The target is the chloroplastic ATP synthase subunit delta.

Target sequence: MLVVKIAVPYAEALLELANANSSLKETTNDINIVSQFLANSSDLKKFLGNPLITRDAKKGVLKDVLGEQIGEKTLTFLMLLVDRGRIAYLDGIAYKFLELSYKEESIEIAKVTSSVQLSAQQQKTIAEKLKKITGAKQIKLALKVDPQLIGGFTIEIGSKLIDTSIRGQLKQISTLLGAV

Starting minibinder sequence: MEKYKKKLEEIAEKIENAKTKEEKEKAFKEAEKEVMKLLEELKNDKSLSKKEKKKVLENEFEELTKLVREKNGDEYAAVLDKKAILLRFAMGLN

All the structures and outcomes below were computed from models of the binding interface, and none was measured.

The first candidate changed L to I at position 86, in binder helix 4, where the leucine lay against target residues A13, E16 and L17. Carrying this mutation, the binder was predicted to bind about like the starting design, which remained the parent. Isoleucine still reached A13 and E16 but no longer L17. A similarly sized hydrophobic side chain apparently covered enough of this patch to serve.

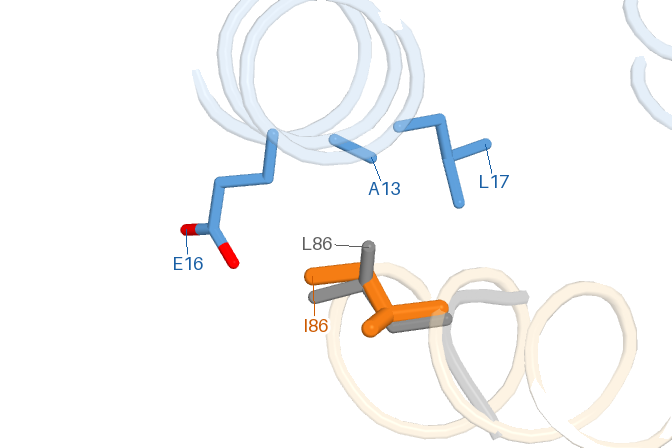
L to I at position 86, with the old side chain in gray, the new one in orange and target residues A13, E16 and L17 in blue. Dashes in these pictures mark polar contacts in a single prediction; some don't hold up in repeat predictions, and the text doesn't count them.

Next came R to M at position 88, also in helix 4, where the arginine rested on the target's L80. With this mutation, predicted binding got better, and the candidate became the parent. M88 only grazed L80, while the binder's I85 gained a contact with target R84. The benefit may have come from removing a positive charge beside a hydrophobic residue, on a target surface that already carried arginines.

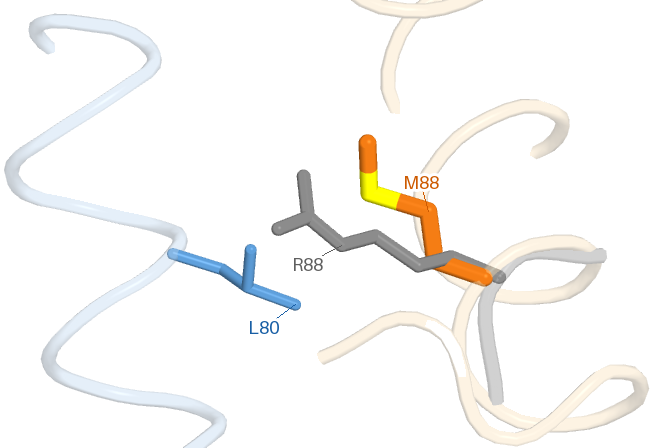
R to M at position 88, shown with target L80.

K to M at position 82 was then examined. This helix 4 lysine lay along target P9, E12 and A13 and formed salt bridges with E12 and E16. Modelled binding was greatly diminished, and the parent was kept. The mutant could not be placed reliably on the target, so its contacts were unknown. Methionine keeps much of lysine's length without the charge, which suggests that pairing with the glutamates mattered.

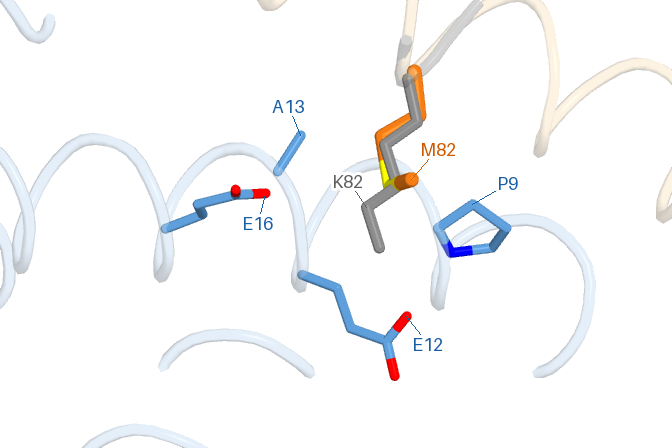
K to M at position 82, shown with target P9, E12, A13 and E16.

A to Y at position 90 put a large ring on a helix 4 site that had no consistent contact with the target. Checked in silico, it looked like a wash and was not carried forward. The tyrosine found no lasting partner either. Elsewhere, binder I85 picked up target L80, while binder E75 lost a salt bridge to target K5 and binder N94 came off target T76. These shifts may have been minor, or may have offset one another.

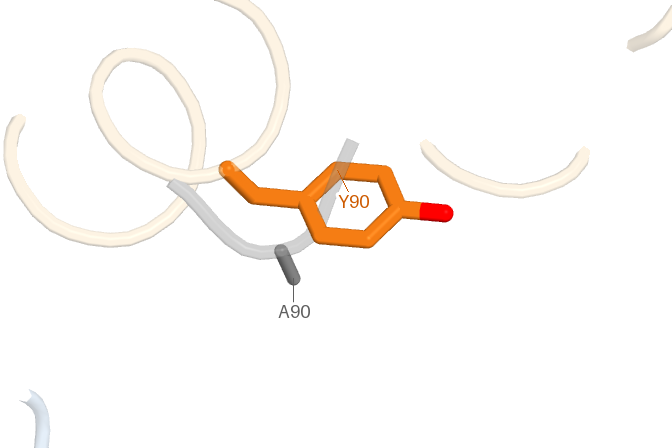
A to Y at position 90, with no target residue near enough to be drawn.

Another candidate changed A to M at position 78, where the helix 4 alanine sat against target P9 and Y10. Computed against the parent, the outcome was strongly negative for binding, and the mutation was dropped. No dependable bound arrangement emerged. The likely reason was space: an alanine lets helices approach closely, and a longer side chain could wedge them apart.

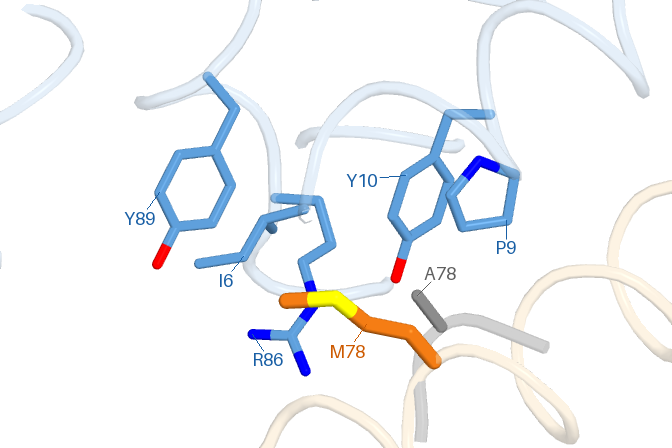
A to M at position 78, shown with target I6, P9, Y10, R86 and Y89.

N to S at position 94 shortened the binder's terminal loop residue, which had been touching target T76. Against the parent, predicted binding was weaker, so the asparagine stayed. Serine lost T76 and only brushed L80, although binder F89 gained a contact with target K73. A small polar side chain probably covered too little of this surface.

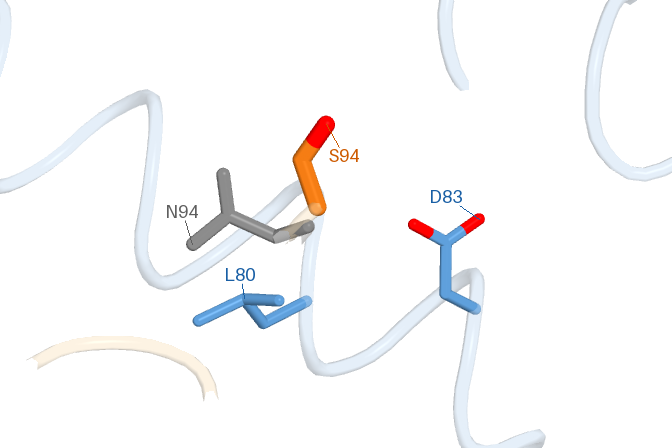
N to S at position 94, with the old binder laid onto the new pose and target L80 and D83 drawn.

In binder helix 3, V to K at position 68 replaced a valine that made no regular contact with the target. Carrying the lysine, the binder was predicted to bind far worse than the parent, and the candidate was set aside. Its placement on the target was uncertain, and interface contacts did not explain the loss. One possibility is that the valine supported the binder's own fold in a way that a charged residue could not.

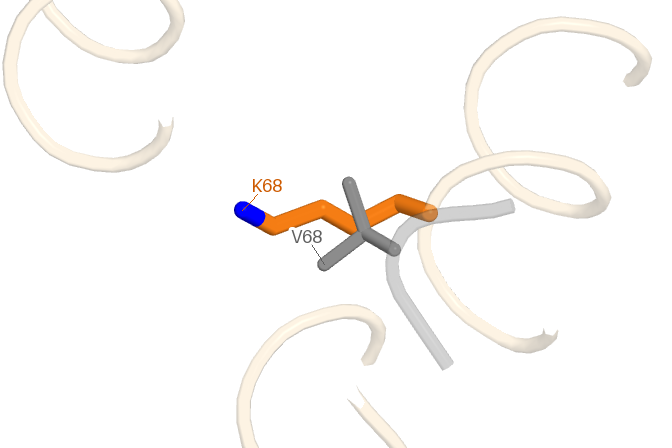
V to K at position 68, with no target residue close enough to show.

Back in helix 4, D to M at position 81 replaced an aspartate that nestled against target Y10 and R84, hydrogen bonding to the tyrosine and forming a salt bridge with the arginine. With this mutation, computed binding got much worse, and the parent stood. The models gave no trustworthy complex. Methionine cannot pair with a charge and is a poor hydrogen bond partner, so the mutation probably removed a polar anchor.

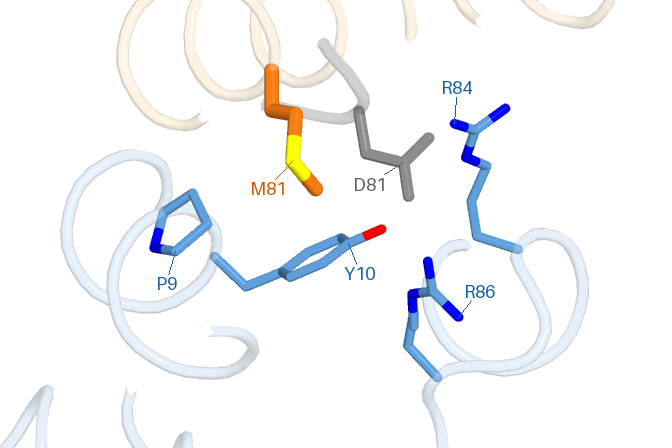
D to M at position 81, shown with target P9, Y10, R84 and R86.

F to Y at position 61 was examined next, at a helix 3 site where the phenylalanine just skimmed target R84. Predicted binding was essentially unaffected, and the parent kept its phenylalanine. Tyrosine made the same glancing contact, so its added hydroxyl seemed to find nothing useful at this edge of the interface.

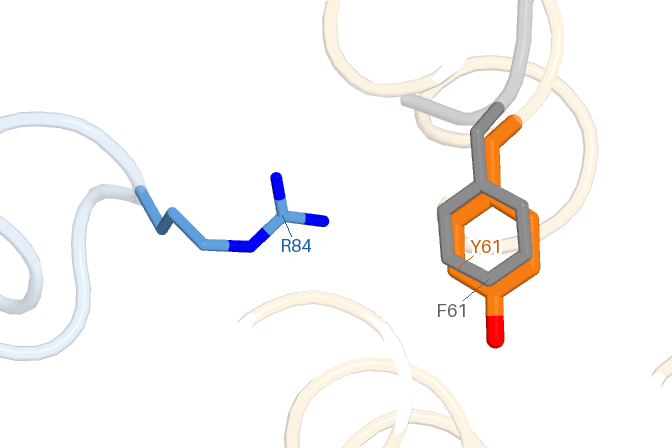
F to Y at position 61, shown with target R84.

A to Y at position 78 put an aromatic ring in place of the helix 4 alanine facing target P9 and Y10. In silico, it looked like a major downgrade for binding and was discarded. As with methionine, there was no reliable pose to inspect. A flexible chain and a rigid ring had now fared similarly here, which pointed to size as the shared problem.

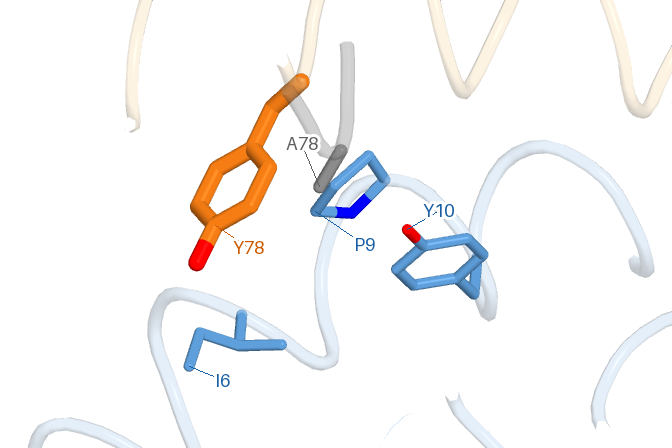
A to Y at position 78, shown with target I6, P9 and Y10.

K to L at position 82 again replaced the lysine that lay across target P9 and A13 and paired with E12 and E16. The computed outcome against the parent was sharply negative for binding, so the lysine was retained. The leucine variant had no well-defined position on the target. Taken with the methionine result, this suggested that hydrophobic contact alone could not stand in for a positive charge beside this acidic patch.

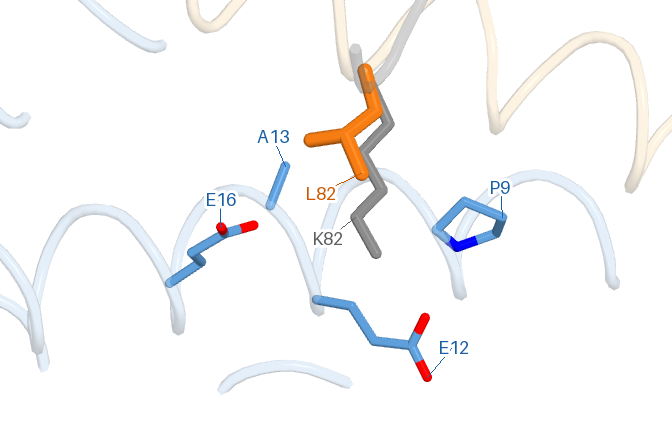
K to L at position 82, shown with target P9, E12, A13 and E16.

N to V at position 94 put a branched, nonpolar side chain in place of the loop asparagine that touched target T76. Against the parent, predicted binding was far stronger, and this candidate became the new parent, with M88 carried along. Valine held on to T76 and also reached L80. Binder I85 and M88 settled against L80 too, while the salt bridge from binder E75 to target K5 was lost. Valine plausibly completed a hydrophobic cluster around L80, which neither the polar asparagine nor the smaller serine could do as well.

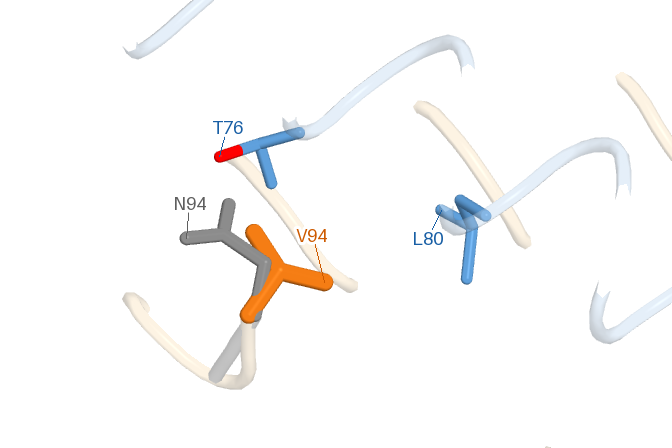
N to V at position 94, shown with target T76 and L80.

The following candidate changed F to D at position 89, where the helix 4 phenylalanine sat among target L17, T76, F77 and L80. Carrying aspartate there, the binder was expected to bind far worse than the parent, and the mutation was rejected. D89 still touched L17 and formed a salt bridge with target K73, but it lost T76, F77 and L80. The new charge pair apparently could not repay the cost of taking a large ring out of a mostly hydrophobic pocket.

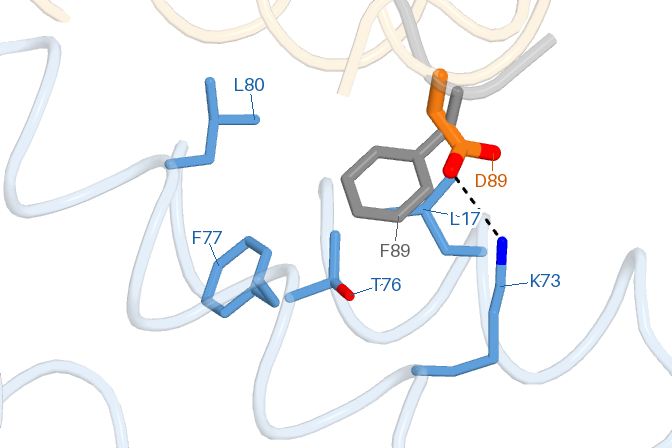
F to D at position 89, shown with target L17, K73, T76, F77 and L80.

A to Y at position 90 came up again, now in the parent containing V94, where the alanine still had no stable target contact. Predicted binding stayed about where it was, and the parent was unchanged. This time the tyrosine reached target L17, while binder K82 lost its salt bridge to target E16. The gain and the loss may have cancelled out, a reminder that an added contact need not improve the interface as a whole.

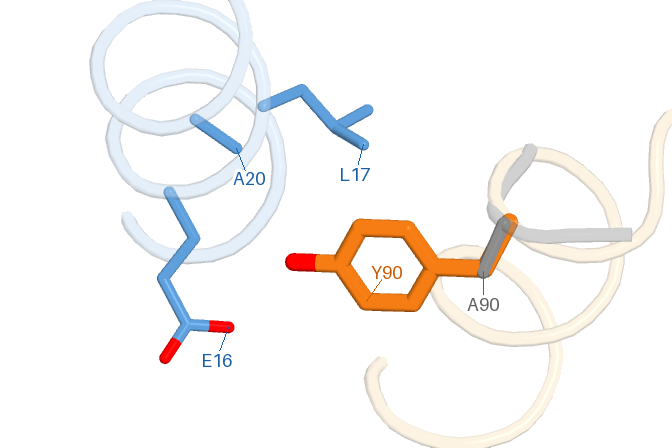
A to Y at position 90, shown with target E16, L17 and A20.

L to A at position 87 trimmed a helix 4 leucine that had no persistent contact with the target. Modelled binding was enhanced, and the mutation was kept. The alanine had no steady contact either, so the contacts did not account for the gain. A smaller side chain might have let helix 4 settle differently against the rest of the binder, but that is only a guess.

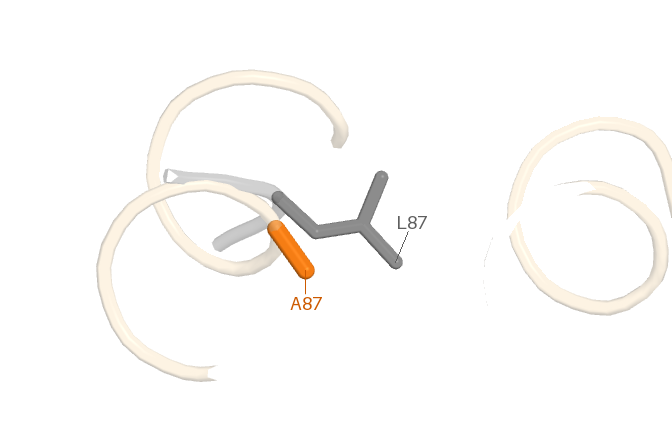
L to A at position 87, with no target residue within drawing distance.

The best design overall combined R to M at position 88, N to V at position 94 and L to A at position 87. It was predicted to bind far better than the start, and its interface was modelled with confidence.

Final sequence: MEKYKKKLEEIAEKIENAKTKEEKEKAFKEAEKEVMKLLEELKNDKSLSKKEKKKVLENEFEELTKLVREKNGDEYAAVLDKKAILAMFAMGLV

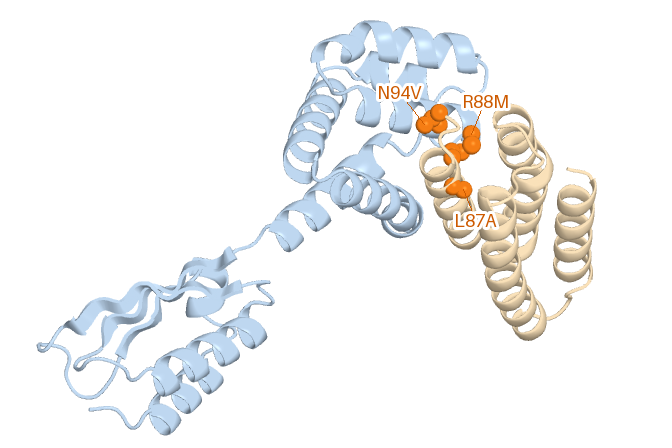
The whole final complex, with the target in pale blue, the binder in pale orange and the side chains that differ from the start as orange spheres.

For this target, the predictions favored a binder that presents helix 4 with a hydrophobic cluster at its end. Binder F89 supplied a large ring for target L17, T76, F77 and L80, and binder I85, M88 and V94 gathered around L80, with I85 also reaching Y10, F77 and R84. Methionine was preferred to arginine at position 88, and valine to asparagine or serine at 94. Position 86 accepted either leucine or isoleucine against target A13 and E16.

Earlier in that helix, the predictions favored close fit and matched charges: a small residue at binder position 78 against target P9 and Y10, an acid at 81 for target Y10, R84 and R86, and a long basic side chain at 82 for target E12 and E16. They strongly disfavored bulk at 78, hydrophobic replacements at 81 or 82, and an acid at 89. Tyrosine at binder position 61 or 90 brought no predicted benefit. Positions away from the contact surface also counted, with the models preferring alanine to leucine at 87 and heavily penalizing lysine in place of valine at 68.